# Changing a minibinder against a steroid delta-isomerase domain protein

The target was a steroid delta-isomerase domain protein from Cytophagales.

Target sequence: MLNQSFFLLLGLLLLAGCNSTESNNNTPMTTNAAQVVQQQLDAYNKHDIDAFMALFSDDATLLSFPGDQVLAKGKAKVKEVYQKLFESSPKLHSELIHRSVIGNRVIDHERISGRLGNDVVELAVVYEVTKGKISRCMVIK

Starting binder sequence: QSIRDRYSDESIRQARVLLRAMARGDDGDDDDDDDDDEKKIKAVAYLLFPDPEEMMRVVRAVRREEQ

Computed backbone of the complex, before any changes:
């Protein structure tokens, strides 16, 4: 019974149960920033443009950092960019390396393969989620 | 000087694939000038390449040669 240190591990298990891998439940009704962004990544990796765009707000803006360059403004322009991305790169895949969540912002470190050649690129993306939709998507290189 | 002297065959191939994907854009929006098309290409290049500015240089060179 000195394995009550295991109840401390069970406490860690509870934390791990809350934070265990992205394979945790697809809990349907509580939409938070990380869940929205995970659904976006899942749609991205299926190249499902309709499911992907459903997670963006009508006023969504795609940006680069530094310099705050607007790459696409509005849901229609964002769709054009990602539709062309999926069409040009049929093997495109983004592996999530690390995710940080700060309020309504999600910072994903991604490793992307299957680009128009074969090179792997790493980047970070900052997502801002407003009312359950991605309103800003900032690509950091 | 030929574009092939300045850029690798792979980079030229990638730029052509990108240009063809963008050219299929009967995207329905007011695509009334080439500057808007270049902005779309740049956005895709930012998402795909470690050096998007270099890719844009290749894209511009390929486009110029193929005019």
């Amino acid at each position: 019974m000195l394995n009550q240190s295991f109840f401390l591990l069970l406490g860690l298990l509870l934390l791990a149960g809350c934070n265990s891998t992205e394979s945790n439940n697809n809990t349907p009704m509580t939409t938070n920033a990380a869940q929205v962004v995970q659904q976006q990544l899942d749609a991205y990796n299926k190249h499902d443009i309709d499911a992907f765009m459903a997670l963006f707000s009508d006023d969504a803006t795609l940006l680069s950092f530094p310099g705050d360059q607007v790459l696409a403004k509005g849901k229609a322009k964002v769709k054009e960019v990602y539709q062309k991305l999926f069409e040009s790169s049929p093997k495109l895949h983004s592996e999530l390396i690390h995710r940080s969540v700060i309020g309504n912002r999600v910072i994903d470190h991604e490793r992307i393969s299957g680009r128009l050649g074969n090179d792997v690129v790493e980047l970070a993306v900052v997502y801002e989620v407003t009312k359950g939709k991605i309103s800003r998507c900032m690509v950091i290189k | 000087q030929s574009i092939r002297d300045r850029y690798s065959d792979e980079s030229i191939r990638q730029a052509r694939v990108l240009l063809r994907a963008m050219a299929r854009g009967d995207d329905g929006d007011d695509d009334d000038d080439d500057d808007d098309d270049e902005k779309k290409i740049k956005a895709v290049a930012y998402l795909l390449f470690p050096d998007p500015e270099e890719m844009m240089r290749v894209v511009r060179a390929v486009r110029r040669e193929e005019q």

All structures and effects on binding below were computed, and none was measured in an experiment.

## R24T

The R24T variant performed about as well as the starting design in silico. Arg24, in a binder loop, had formed a salt bridge with the target's Glu87, whereas the shorter, neutral threonine only grazed the target's Lys84. The bridge apparently contributed little, as is common for charge pairs exposed to water. The starting sequence remained the working design.

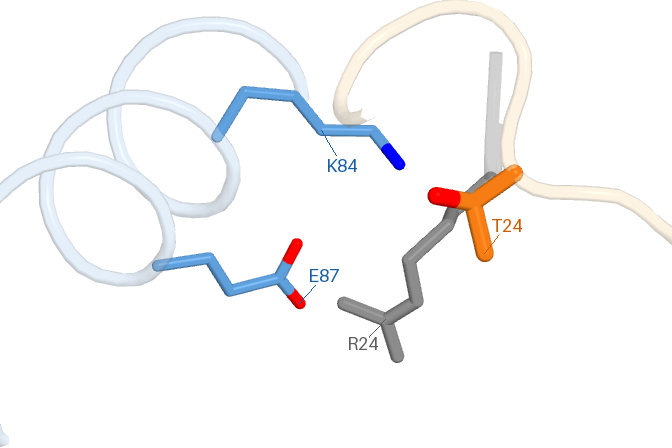
R24T, with the old side chain in gray, the new one in orange, and target residues Lys84 and Glu87 in blue. Throughout, dashed lines are the polar contacts of just the one model drawn; the text goes by what most predictions agree on, which may be fewer bonds.

## A43E

With A43E, the binder underperformed the working design in silico. Ala43, on binder helix 2, had rested against the target's Leu71 and Val81, and the variant could not be placed reliably on the target. Glutamate was probably too large and too polar for this hydrophobic spot. Alanine stayed.

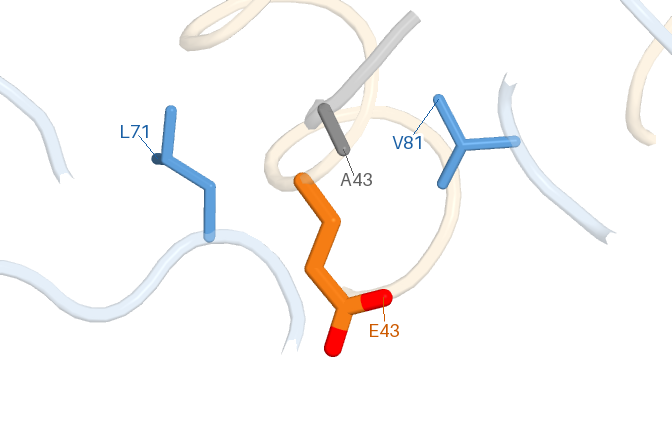
A43E beside target residues Leu71 and Val81.

## V17T

V17T outperformed the working design in silico and was carried forward. On binder helix 1, both the old valine and the new threonine lay against the target's Leu116. Threonine keeps valine's branched shape but replaces a methyl group with a hydroxyl, which may have suited a partly exposed site. The contacts themselves did not explain the gain.

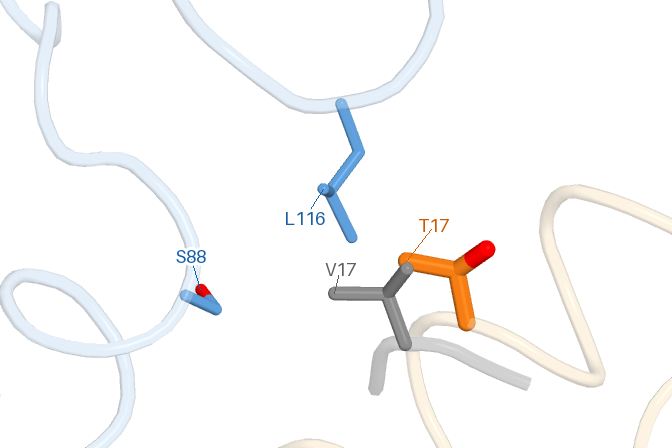
V17T with target residues Ser88 and Leu116.

## L47Q

The L47Q change underperformed by a wide margin in silico and was dropped. Leu47 had reached from binder helix 2 to the target's Tyr82 and Leu85, but with glutamine the modeled complex became uncertain. A likely reason is that burying an amide among hydrophobic side chains costs it hydrogen bonds to water without adequately replacing them.

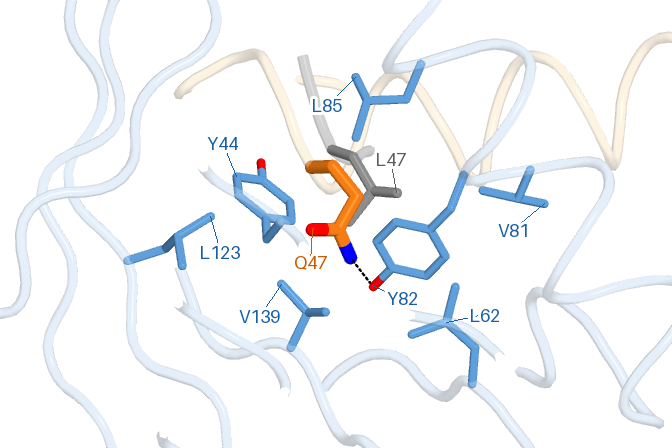
L47Q among target residues including Val81, Tyr82, Leu85 and Val139.

## R24W

In silico, R24W underperformed the working design, so arginine was retained. In that design's model, the backbone of the binder's Arg24 hydrogen-bonded to the target's Lys84. Tryptophan made no lasting contact with the target. Since threonine had been tolerated here, the bulky ring was a more plausible cause than the loss of positive charge.

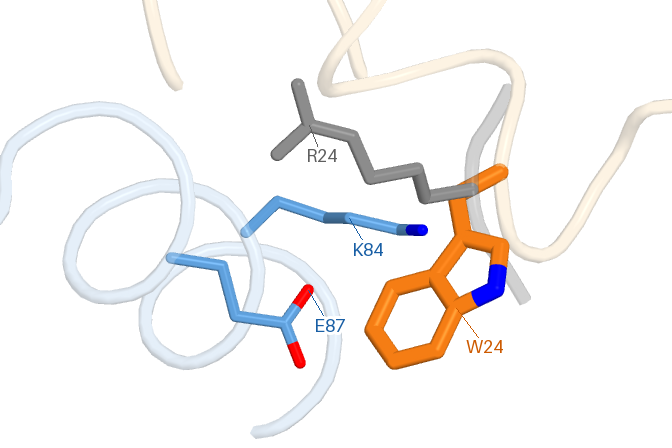
R24W near target residues Lys84 and Glu87.

## K42E

K42E left performance essentially unchanged in silico and was not adopted. The binder's Lys42 had hydrogen-bonded to the target's Gln69, which glutamate only brushed. Elsewhere, the binder's Tyr46 gained contact with the target's Val139 and Lys141. Either these shifts offset each other or neither mattered much.

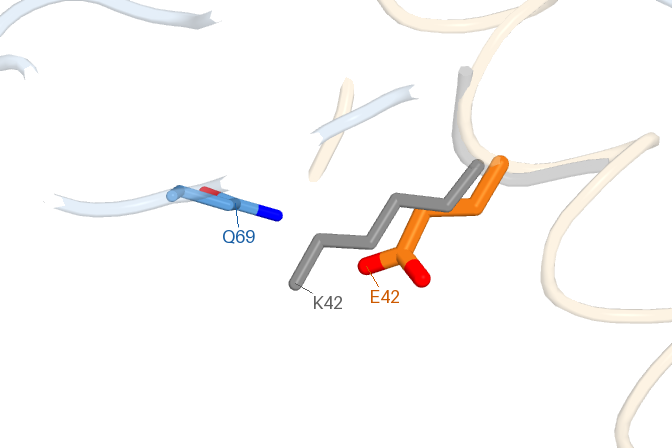
K42E beside the target's Gln69.

## K42L

The K42L variant greatly underperformed the working design in silico. Where the binder's Lys42 on helix 2 had bonded to the target's Gln69, leucine left no dependable arrangement to inspect. Losing that bond seemed an insufficient explanation, because glutamate had lost it without penalty. The position may instead have favored a water-friendly side chain of either charge. Lysine was kept.

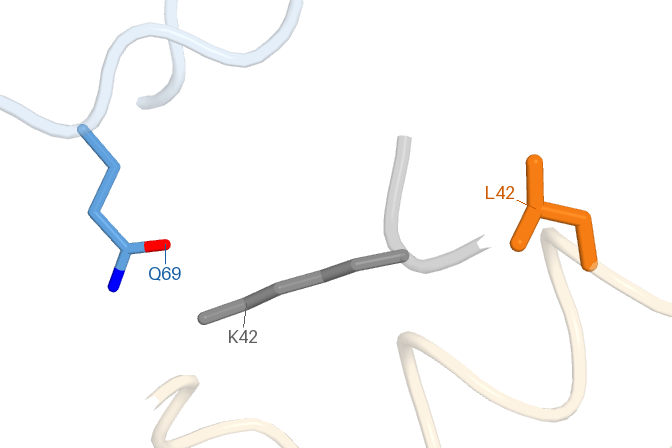
K42L laid onto the earlier design's pose, with the target's Gln69.

## F49W and P50Q

Together, F49W and P50Q underperformed severely in silico, and neither was kept. In the binder loop after helix 2, Phe49 had touched the target's Leu116 and hydrogen-bonded through its backbone to the target's Lys141. The binder's Pro50 had leaned on the target's Val121.

The variant had no well-defined position on the target. A larger ring could have crowded the interface, or removing proline could have loosened the loop, but the paired changes did not separate these possibilities.

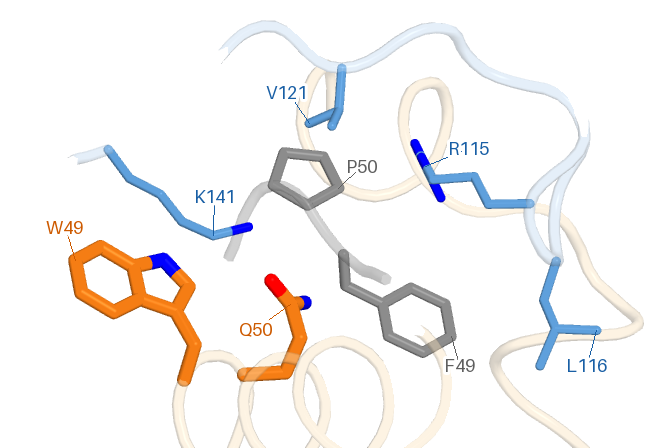
F49W and P50Q laid onto the earlier design's pose, with target residues Arg115, Leu116, Val121 and Lys141.

## D26W

D26W markedly underperformed in silico and was discarded. Asp26 sat in a binder loop without a persistent target contact, yet tryptophan there left the binder's placement in doubt. The contacts offered no explanation, although such a large aromatic group might have disturbed the loop.

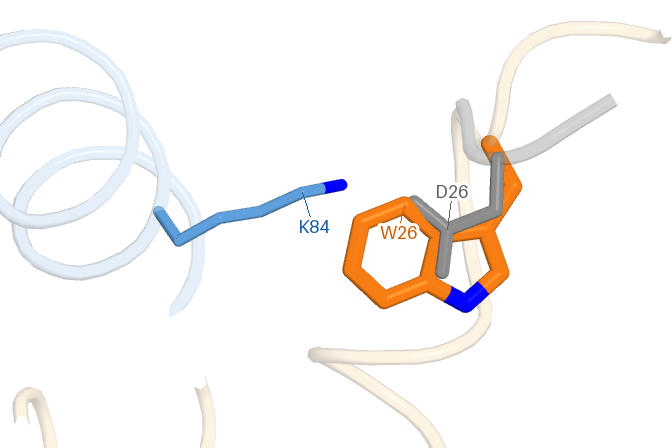
D26W with the target's Lys84.

## F49L

On its own, F49L underperformed the working design in silico. The binder's Phe49 had met the target's Leu116 while its backbone bonded to the target's Lys141, and the leucine variant gave no trustworthy model of the complex. Because leucine is also hydrophobic, the result suggested that the size or flat shape of the phenyl ring mattered. Phenylalanine remained.

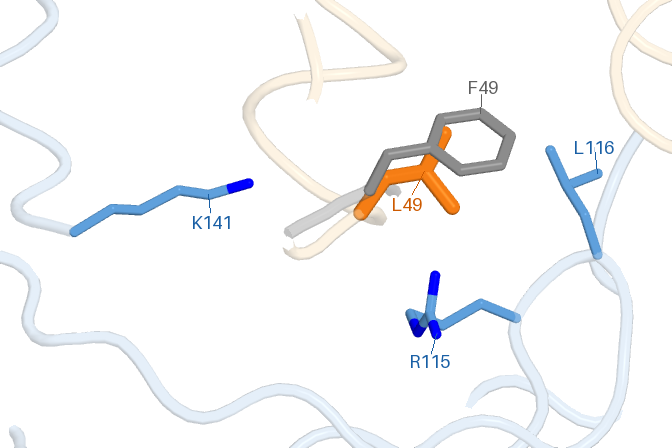
F49L with target residues Arg115, Leu116 and Lys141.

## A43V

The binder carrying A43V underperformed in silico and was set aside. Its model was too uncertain to show what replaced the fit of Ala43 against the target's Leu71 and Val81. Both a charged and a hydrophobic replacement had now fared worse, pointing to limited room at this position. Valine's weaker preference for helices may also have contributed.

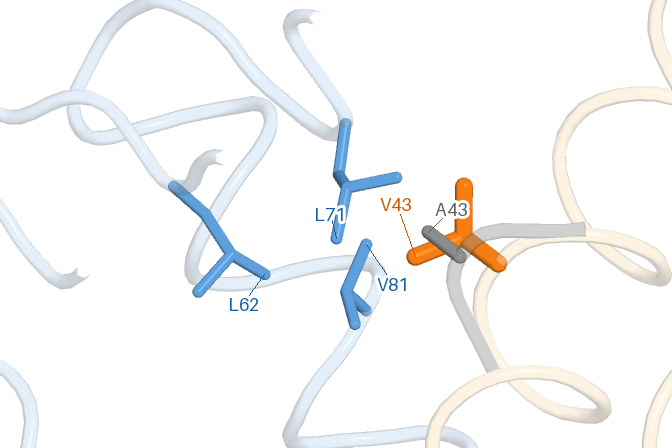
A43V among target residues Leu62, Leu71 and Val81.

## A21V

A21V outperformed the working design in silico and joined V17T. Ala21, on binder helix 1, had contacted the target's Ser88. Valine kept that contact, also pressed against the target's Lys84, and formed a hydrogen bond to it through the binder backbone. The added methyl groups probably filled space along the target helix, where lysine's hydrocarbon stem offers a nonpolar surface.

The binder's Tyr46 also gained contact with the target's Val139 and Lys141, though the same shift had accompanied K42E without a net benefit.

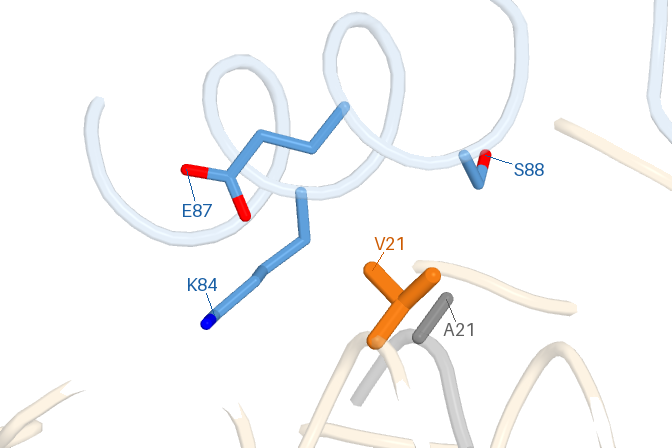
A21V with target residues Lys84, Glu87 and Ser88.

## K39E and K40L

The variant combining K39E and K40L outperformed in silico, and both changes entered the working design. On binder helix 2, Lys40 had been close to the target's Lys77, a pairing of like charges. Leucine removed that pairing and settled against the target's Glu80 and Val81. Binder position 39 made no consistent target contact as either lysine or glutamate.

Less repulsion and more hydrophobic contact offered a plausible explanation. However, Glu39 could have acted through overall charge or helix stability, so neither change could be credited alone.

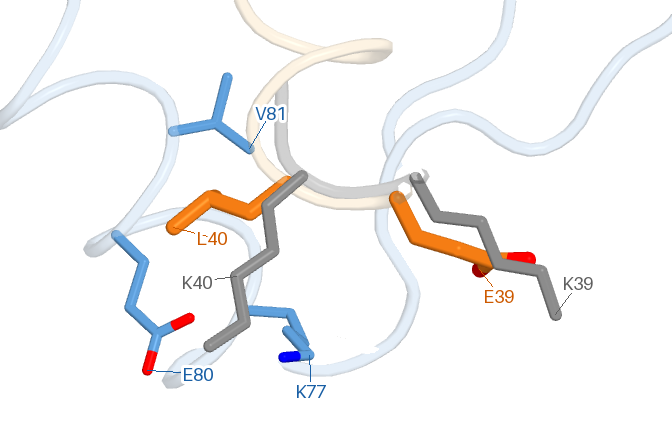
K40L and K39E with target residues Lys77, Glu80 and Val81.

## P50D

With P50D, the binder outperformed the working design in silico, and the change was retained. The binder's Pro50 had by then been lying against the target's Asn118. Aspartate preserved that contact, added a hydrogen bond from its backbone to the same residue, and formed a salt bridge with the target's Arg115. Unlike proline, aspartate offers a backbone NH and a negative charge, and both may have suited this polar target loop.

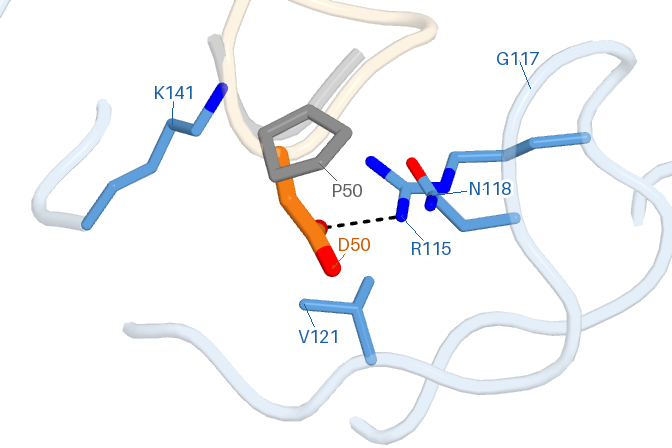
P50D with target residues including Arg115, Gly117 and Asn118.

## V44L

V44L underperformed heavily in silico, so valine stayed. Val44, on binder helix 2, had fitted against the target's Val81 and Lys84. Leucine reached these and the target's Leu85 as well. However, the binder's Met22 lost contact with the target's Lys84, and the binder's Tyr46 lost its hydrogen bond to the backbone of the target's Val139. The longer side chain may have acted as a wedge, gaining local contact at the expense of the wider fit.

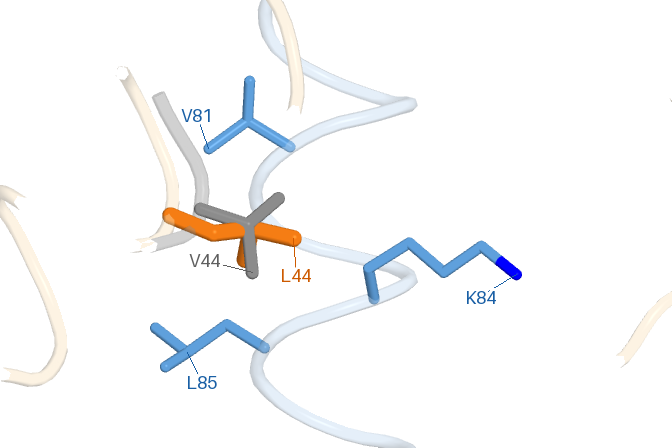
V44L against target residues Val81, Lys84 and Leu85.

## L47F

The L47F variant roughly matched the working design in silico and was not carried forward. The binder's Leu47 had contacted the target's Tyr82, Leu85 and Val139. Phenylalanine exchanged Tyr82 for the target's Leu62, Leu71 and Val81, and kept the backbone hydrogen bond to the target's Arg115.

Nearby, the backbone of the binder's Leu48 switched its hydrogen bond from the target's Arg115 to the backbone of the target's Asn118. The binder's Tyr46 lost its bond to the backbone of the target's Phe65. The pocket seemed to accept a larger hydrophobic group, with these rearrangements perhaps canceling any advantage.

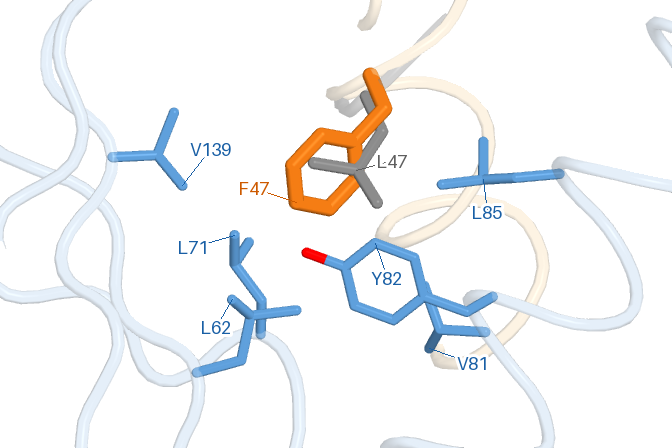
L47F among target residues Leu62, Leu71, Val81, Tyr82, Leu85 and Val139.

## D26I

D26I made no appreciable difference in silico, and aspartate was kept. Neither residue engaged the target steadily from this binder loop, although the binder's Tyr46 lost its hydrogen bond to the backbone of the target's Phe65. Tolerance of isoleucine suggested that the D26W result reflected something particular to tryptophan, such as its bulk, more than the loss of charge. The working design had changed between the two variants, however.

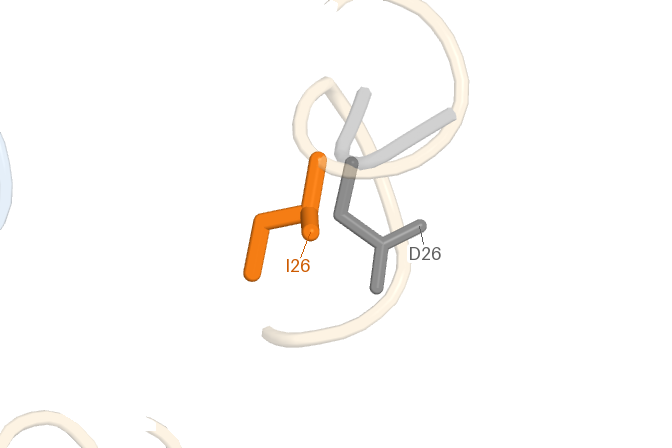
D26I, with no target residue close enough to be drawn.

## The final design

The best design overall carried V17T, A21V, K39E, K40L and P50D. It far outperformed the starting design in silico, and its interface was predicted with confidence.

Final binder sequence: QSIRDRYSDESIRQARTLLRVMARGDDGDDDDDDDDDEELIKAVAYLLFDDPEEMMRVVRAVRREEQ

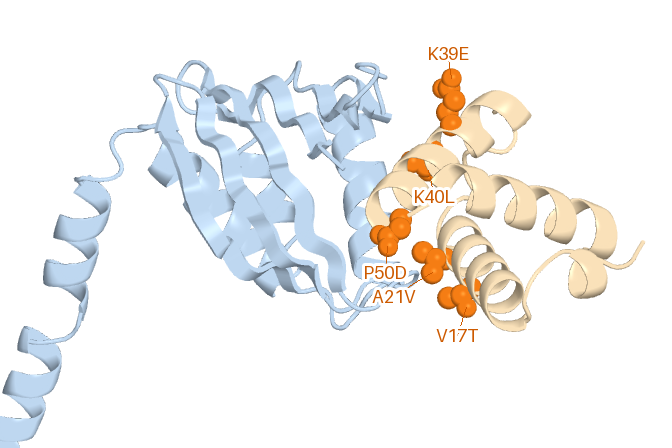
The whole final complex, with the target in pale blue, the binder in pale orange, and side chains that differ from the start as orange spheres.

## What this target wants from a binder

The predictions favored a closely fitted hydrophobic face on binder helix 2, set against the target's Leu71, Val81, Tyr82, Leu85 and Val139. On the binder, this meant a small alanine at 43, valine at 44, and leucine or phenylalanine at 47. Leucine at 40 was favored in combination with glutamate at 39. The binder's Tyr46 and Leu48 also made extensive modeled contacts, but alternatives were not tried.

Around this core, the models preferred the binder's Thr17 and Phe49 against the target's Leu116, and its Val21 against the target's Lys84 and Ser88. They also favored aspartate at binder position 50, opposite the target's Arg115. Binder position 42 accepted either lysine or glutamate.

The predictions argued against larger side chains at binder positions 43 and 44, polar glutamine at 47, leucine at 42 or 49, and tryptophan at loop positions 24 and 26. Overall, they favored preserving the fit of the hydrophobic center while adding modest bulk and complementary charge around its edges.